Client: The target is a Rap1a immunity protein domain-containing protein from Agrobacterium vitis, possibly one domain of it: MRLFFFVVLTALTGTPASALTSAELLQSDQNYARGYLWGALNSYLLLVSPEANGDNEKARASRLKCLQNAKINDRIFHQAVIGYINLNPRALTEDAVGPMIRTLIEICER
The binder is a nanobody, and its starting sequence is: QVQLQESGGGLVQPGGSLRLSCAASGTKLGTYRVGWYRQAPGKERELVASIFRGGLTIYAESVEGRFTISRDNVKNTLYLQMNSLKPEDTAMYYCRDDDDTSWGQGTQVTVSS

Computed backbone of the complex, before any changes:
């Protein structure tokens, strides 16, 4: 009981030391993986460079509209990213954000 | 212009399986996004599954793990393998090429004891 409690606390207070690899994402808790990917996606979509107000803003709006029109939620996006990694096994050693971005491109770009 | 014809629907018991086919003619199926939708009486038409270029697939949560979408470019045909069917899967099933271009006529799937 005390060891189990200590492990739970350590997981909750884990350090944000390095980016999660695709392999680590696949081995992680499903709810954590969904939250990680959804948070990373929303941060990626919301980032604005001061020098890129025009073209980057249009690209971001287009991708957001694509996700809304396709009715992509956190569960479907997680499913899609896992599917992408399975189709592209070399992605296993990459940081998960790379395959995540390529999944977004696969869904939204003709 | 692609023309789409669904087949393979029918009456099946719960737990059963069906394989739907969507034969395309006129032109090849699009390479961007093709998919299956369904509409139960009194409900909105909903996404069941899509397949994108590169082979990526997505599924509605209600069918994930039970249904499999695939395509055969030689036969110009889209498939939906439906396993572990439930009464709530009862609907008219439609294939679609691209978001806004074409629908088929539909094939009825009825899951009943």
């Amino acid at each position: 009981m005390r060891l189990f409690f200590f492990v739970v606390l350590t997981a909750l207070t884990g350090t944000p030391a390095s980016a999660l690899t695709s392999a680590e994402l696949l081995q992680s808790d499903q709810n954590y993986a969904r939250g990680y990917l959804w948070g990373a996606l929303n941060s990626y979509l919301l980032l604005v460079s001061p020098e890129a107000n025009g073209d980057n803003e249009k690209a971001r709006a287009s991708r957001l509209k694509c996700l809304q029109n396709a009715k992509i939620n956190d569960r479907i996006f997680h499913q899609a990213v896992i599917g992408y990694i399975n189709l592209n096994p070399r992605a296993l050693t990459e940081d998960a954000v790379g395959p995540m971005i390529r999944t977004l491109i696969e869904i939204c770009e003709r | 212009q692609v023309q789409l014809q669904e087949s393979g629907g029918g009456l099946v018991q719960p737990g059963g399986s069906l394989r739907l086919s969507c034969a395309a003619s006129g032109t090849k199926l699009g390479t961007y996004r093709v998919g299956w939708y369904r509409q139960a009486p009194g409900k909105e038409r909903e996404l069941v599954a899509s397949i994108f270029r590169g082979g990526l697939t997505i599924y509605a949560e209600s069918v994930e793990g039970r249904f499999t979408i695939s395509r055969d470019n030689v036969k110009n045909t889209l498939y939906l393998q439906m396993n572990s069917l439930k009464p709530e899967d009862t609907a008219m099933y439609y294939c679609r090429d691209d978001d806004d271009t074409s629908w088929g006529q539909g094939t009825q799937v009825t899951v009943s004891s």
Which part of the target does it meet?

Consultant: A surface built from helices and loops. The target's A80, G83, Y84, L87 and I107 offer greasy contact, R75 and R110 are positive, and E106 and E109 are negative. On the binder, L56 covers much of the greasy patch, F52 rests on I107, Y32 and R53 reach the chain's end, and I58 and Y59 sit over I76 and Q79. Numbers simply count along each chain, not by an antibody scheme. Structures and outcomes alike are computed by a prediction model; nothing here is measured. Each step changes the best design so far, which I call the reference.

Client: Take Y to E at position 32, R to P at 53 and G to R at 54. What is at stake?

Consultant: Y32 hydrogen-bonds to the backbone of I107 and rests on E109 and R110. R53 bonds to the backbone of E109 and lies along R110, while G54 only grazes L87 and E106. The trio ranks worse, so the reference stays. E32 and P53 hold no steady contact, though R54 forms a salt bridge with E106. Probably that one charge pair cannot repay the two lost anchors.

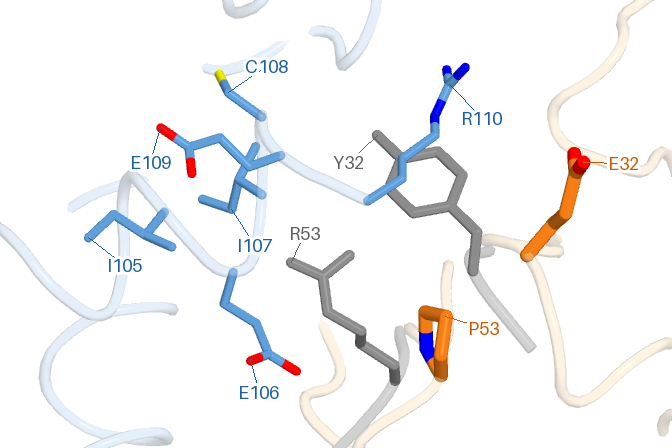
Y32E and R53P near I107, E109 and R110 of the target, with the old side chains gray, the new ones orange and the target blue. Only one of the repeated predictions is pictured each time, with dashes for its possible hydrogen bonds; the text follows the consensus of the predictions, so the two can differ.

Client: Next, G to Y at position 55, I to V at 58 and Y to V at 59. G55 grazes L87 and E106, I58 sits on I76, and Y59 covers Q79 and bonds to it through its backbone.

Consultant: This set scores below the reference, which is kept. Y55 does gain L87 and a hydrogen bond to E106, and V58 touches I76 and A80. V59 keeps only the backbone bond, and L56 loses E106 and I107. The lost packing may outweigh the gains, but the three mutations cannot be separated.

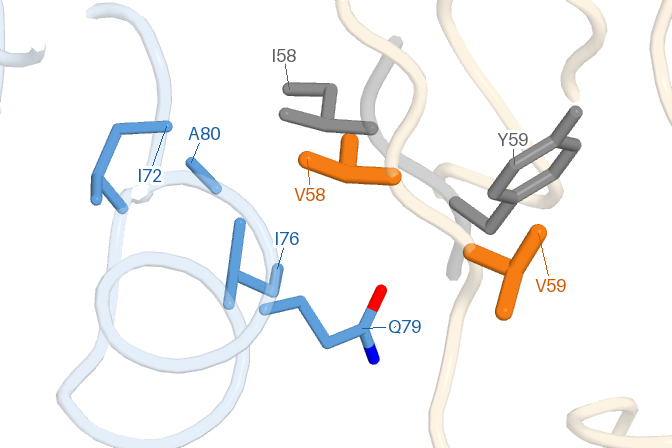
I58V and Y59V beside I76, Q79 and A80 of the target.

Client: What about R to Y at position 53, G to F at 54 and T to S at 57?

Consultant: R53 has the E109 backbone bond and the R110 contact; G54 and T57 do little, grazing their neighbours. The combination is predicted to be severely damaging, and the reference is unchanged. The model no longer settles on a binding pose, so new contacts cannot be read. One inference is that two aromatics lack the positive charge that suits nearby E106 and E109.

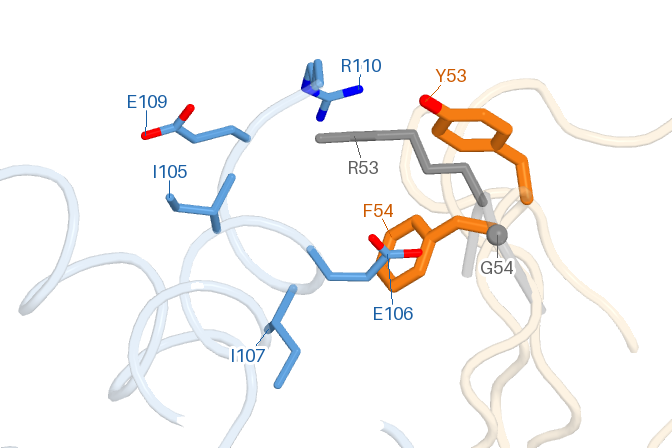
R53Y and G54F near E106, E109 and R110, with the variant laid onto the earlier design's pose.

Client: Then R to E at position 53, L to R at 56 and D to Y at 98. L56 touches A80, G83, Y84, E106 and I107, and D98 touches nothing steadily.

Consultant: It ranks far worse, and we keep the reference. Again the predicted placement is unreliable. Charge is the likely problem: E53 would bring a negative group towards E106 and E109, and R56 a positive one to a greasy patch. No single mutation can be blamed.

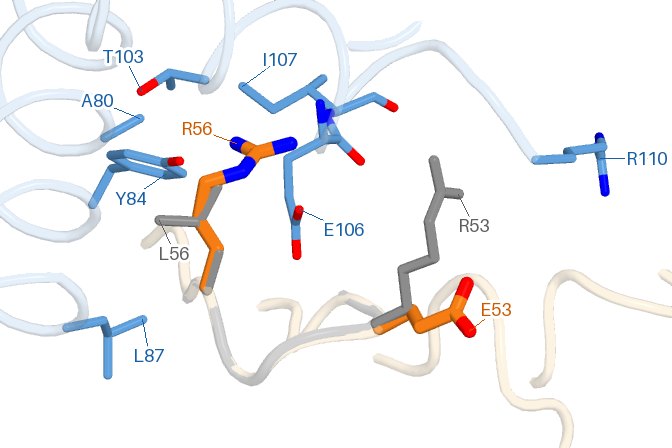
L56R and R53E near A80, Y84, L87 and E106, with the variant laid onto the earlier design's pose.

Client: Now G to R at position 54 with Y to D at 59.

Consultant: G54 makes only slight contact, and Y59 lies on Q79 with a backbone bond to it. The pair is predicted to be advantageous and becomes the new reference. R54 forms a salt bridge with E106; D59 forms one with R75 and hydrogen-bonds to Q79. Opposite charges now meet at both positions, a plausible reason for the gain, though their shares are unknown.

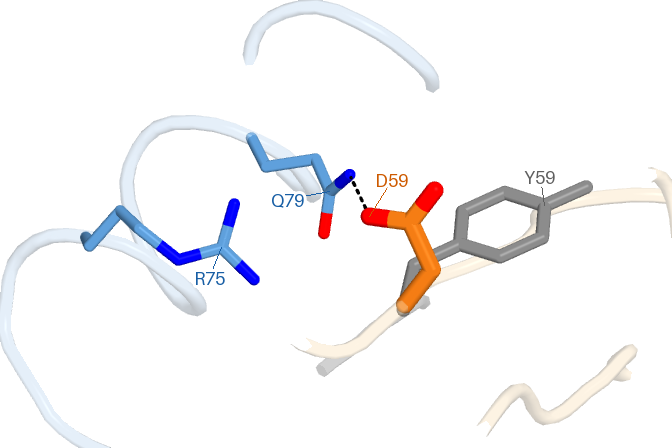
Y59D beside R75 and Q79 of the target.

Client: From there, R to V at position 54, L to N at 56 and D to G at 59?

Consultant: That touches both new salt bridges and the L56 contacts with A80, G83, Y84, L87 and E106. The result is expected to be a much weaker binder, so the reference holds. V54 only grazes L87 and E106, N56 keeps just G83 and L87, and G59 retains backbone bonds alone. The pose shifts too. Losing charge pairs and greasy contact together fits the drop.

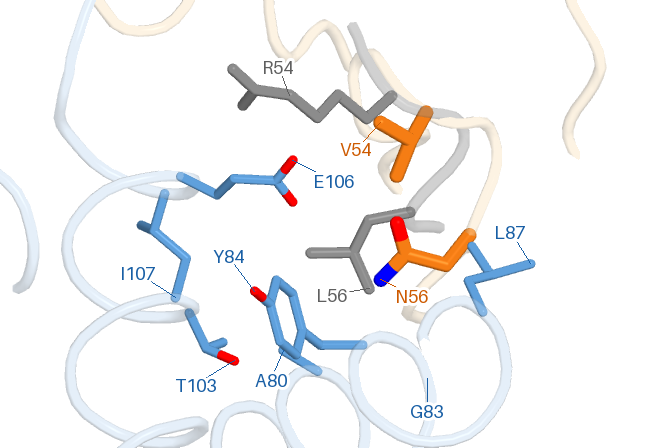
L56N and R54V near G83, Y84, L87 and E106.

Client: Y to A at position 32, L to D at 56 and D to N at 59. Y32 still bonds to the I107 backbone and touches R110.

Consultant: A large loss is predicted, with no dependable pose, and the reference stands. The likeliest reason is a charged D56 facing greasy A80, Y84 and L87, but the other two mutations may contribute.

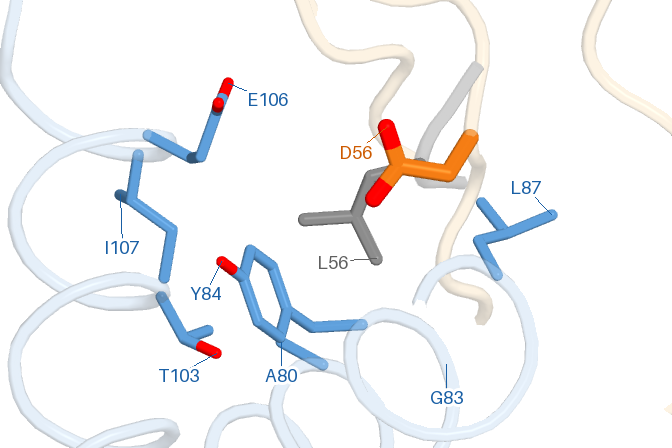
L56D near A80, G83, Y84 and L87.

Client: How about K to E at position 28 and I to V at 58?

Consultant: K28 has no steady contact, and I58 sits on I76 and A80. The pair is predicted to be tolerated, ranking about level, so the reference is not replaced. E28 also touches nothing, while V58 rests on I76, Q79 and A80. Valine is smaller but still greasy, which suits this spot. Nearby, R33 takes over the I107 backbone bond from Y32.

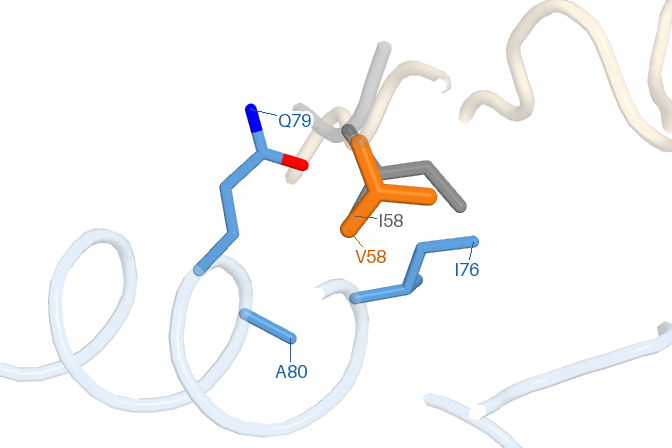
I58V beside I76, Q79 and A80.

Client: Y to L at position 32 and D to Q at 99. The old D99 has a salt bridge with R110.

Consultant: Y32 also bonds to the I107 backbone here. The double mutant ranks worse, and the reference remains. L32 merely grazes R110, and Q99 rests on R110 without a charge to pair with it. R33 picks up the I107 backbone bond but lies close to R110, like charge near like. The missing negative charge is a reasonable suspect.

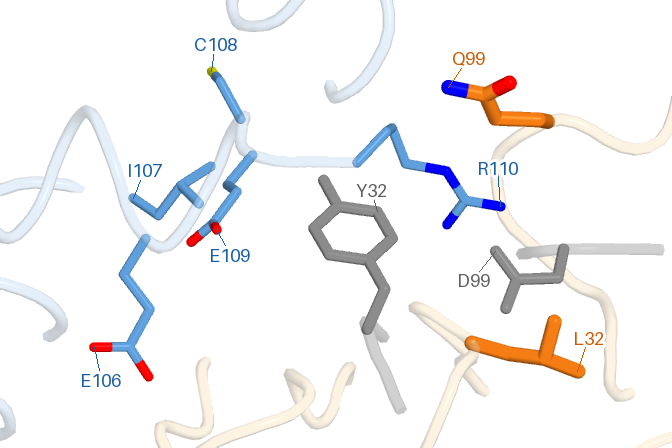
Y32L and D99Q near I107, C108, E109 and R110.

Client: Next, L to I at position 56, I to V at 58 and D to G at 98.

Consultant: L56 covers the greasy patch, I58 sits on I76 and A80, and D98 is idle. This trio scores above the reference and replaces it. I56 keeps A80, G83, Y84 and L87, V58 adds Q79, and G98 grazes N69 and A70. Elsewhere, Y37 gains a hydrogen bond to the A70 backbone. The greasy contacts survive, but nothing isolates the source of the gain.

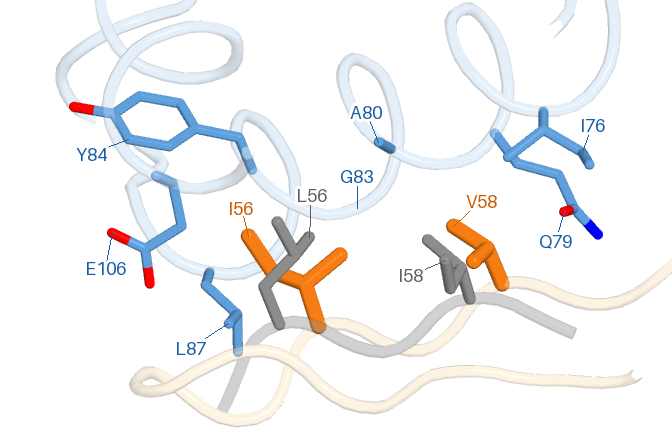
L56I and I58V near I76, A80, Y84 and L87.

Client: R to Y at position 33 and F to K at 52?

Consultant: In the reference, R33 bonds to the I107 backbone despite lying near R110, and F52 rests on I107. The change is predicted to be heavily damaging, leaves no trustworthy pose, and is not carried forward. Putting a charged lysine where a greasy ring met I107 may explain it, though R33Y came along too.

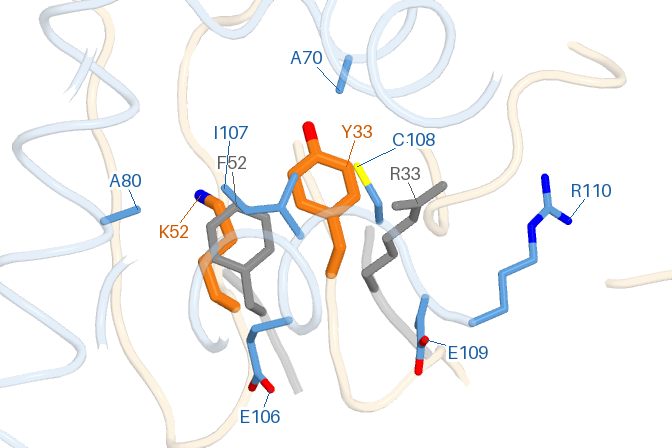
R33Y and F52K near I107, E109 and R110, with the variant laid onto the earlier design's pose.

Client: Suppose R33 becomes M, F52 becomes Y and G98 becomes K.

Consultant: The same two contacts to I107 are in play, plus G98's light touch on N69 and A70. This version ranks far below the reference, which stays. M33 and Y52 both touch I107, and K98 gains bonds to N69 and C108 but lies near R110. D59 loses its salt bridge with R75. More contacts do not mean a better prediction here; like charges at K98 and R110 may count against it.

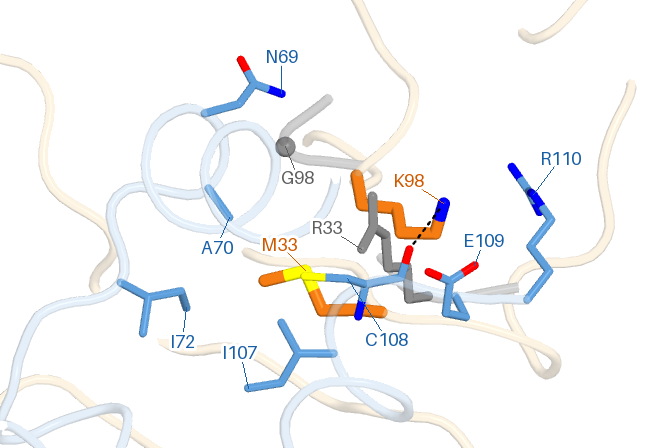
G98K and R33M near N69, I107, C108 and R110.

Client: And R to L at position 33, F to Y at 52 and D to N at 100, where D100 touches nothing?

Consultant: Another steep predicted fall, so no new reference. L33 rests on C66, Y52 stays on I107, and N100 remains idle. I56 loses A80, and D59 loses its salt bridge with R75. Leucine cannot replace the arginine's hydrogen bond to the I107 backbone, a likely cost, but F52Y is again present.

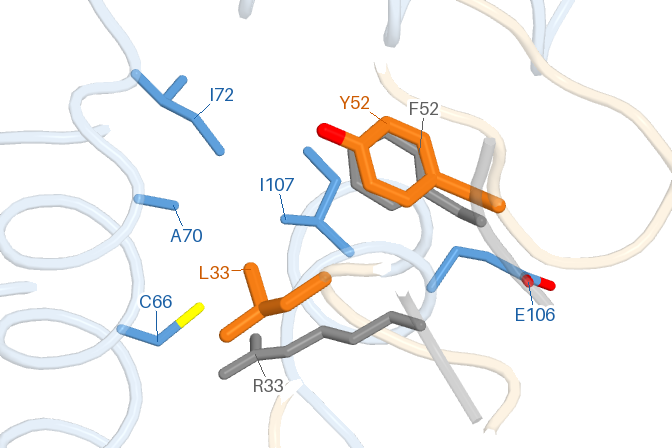
R33L and F52Y near C66, A70 and I107, with the old binder laid onto the new pose.

Client: Consider G to Y at position 55, D to M at 97 and D to K at 99.

Consultant: G55 has no steady contact, D97 pairs with R110, and D99 hydrogen-bonds to N69. The set is expected to be a far weaker binder, leaving the reference in place. Y55 and M97 find no steady contact, and K99 only grazes C108 and R110. Replacing negative charge near R110 with neutral and positive side chains probably hurts.

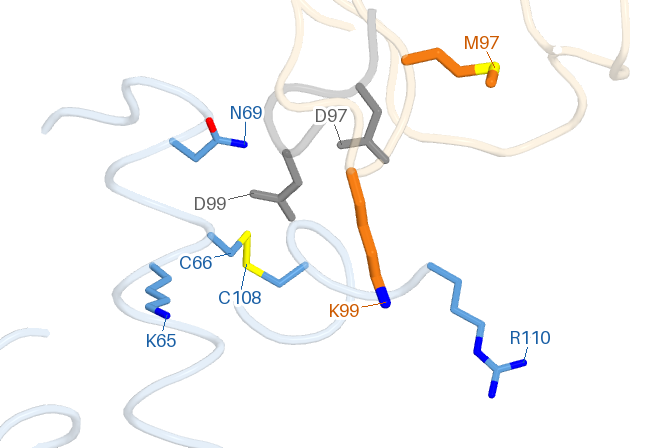
D99K and D97M near N69, C108 and R110.

Client: F to E at position 52 and D to E at 59?

Consultant: F52 sits on I107, and D59 has its salt bridge with R75 and its bonds to Q79. The pair is predicted to be strongly damaging, with no firm pose, and the reference survives. D59E keeps the charge, so E52, negative beside I107 and E106, is the likelier culprit, though untested alone.

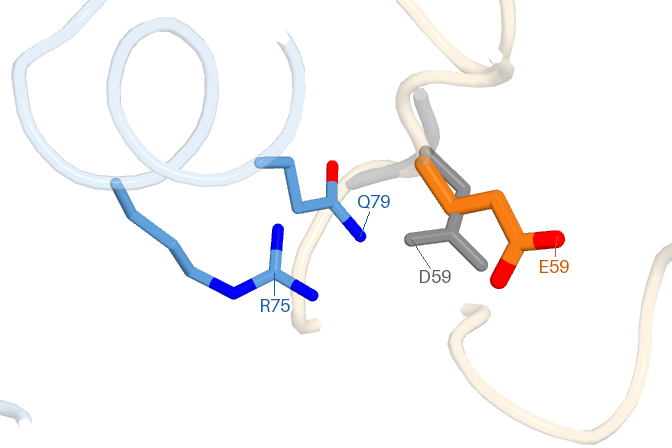
D59E near R75 and Q79, with the variant laid onto the earlier design's pose.

Client: Then G to S at position 30, I to L at 56 and D to Y at 59, which would give up that salt bridge.

Consultant: Yes, while G30 is idle and I56 covers the greasy patch. The trio ranks better and becomes the reference. L56 keeps the same four contacts, Y59 retains only a backbone bond to Q79, and S30 touches nothing. Elsewhere, T31 bonds to R110, Y32 to the C108 backbone and R53 to the I105 backbone. These new bonds may offset the lost charge pair, but the contacts do not show which mutation matters.

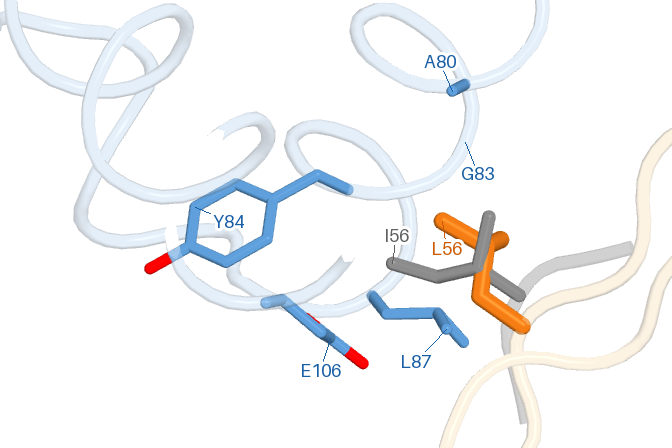
I56L near A80, G83, Y84 and L87.

Client: Which sequence is the overall best?

Consultant: This last reference, predicted to be far better than the start. It differs by G30S, G54R, I58V and D98G, as positions 56 and 59 have returned to their original residues: QVQLQESGGGLVQPGGSLRLSCAASGTKLSTYRVGWYRQAPGKERELVASIFRRGLTVYAESVEGRFTISRDNVKNTLYLQMNSLKPEDTAMYYCRDGDDTSWGQGTQVTVSS

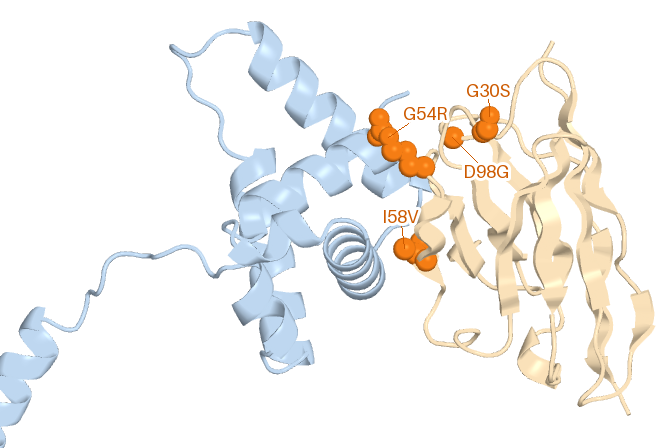
The whole final complex, target pale blue and binder pale orange, with the side chains that differ from the start as orange spheres.

Client: So what does this target want from a binder?

Consultant: The predictions favor a greasy centre with charges matched around it. At position 56, leucine or isoleucine suits A80, G83, Y84 and L87; every set with a polar or charged residue there fell sharply. Position 58 accepts valine over I76, Q79 and A80. F52 belongs by I107, since sets with K, E or even Y there all did far worse.

Around that core, keep R53 and R54 near E106 and E109, and D97 near R110. Y32 and R33 reach the backbone at the chain's end, and no replacement tried at either ranked better. Position 59 is flexible: both D and Y appear in improved designs. Position 98 seems to suit glycine, and position 55 is best left as glycine, since both sets with tyrosine there lost.

Avoid negative charge at 52 or 53, positive charge at 98 or 99 near R110, and any charge at 56. Most mutations came in groups, so these are leanings from predictions, and whether any of these designs really binds is unknown.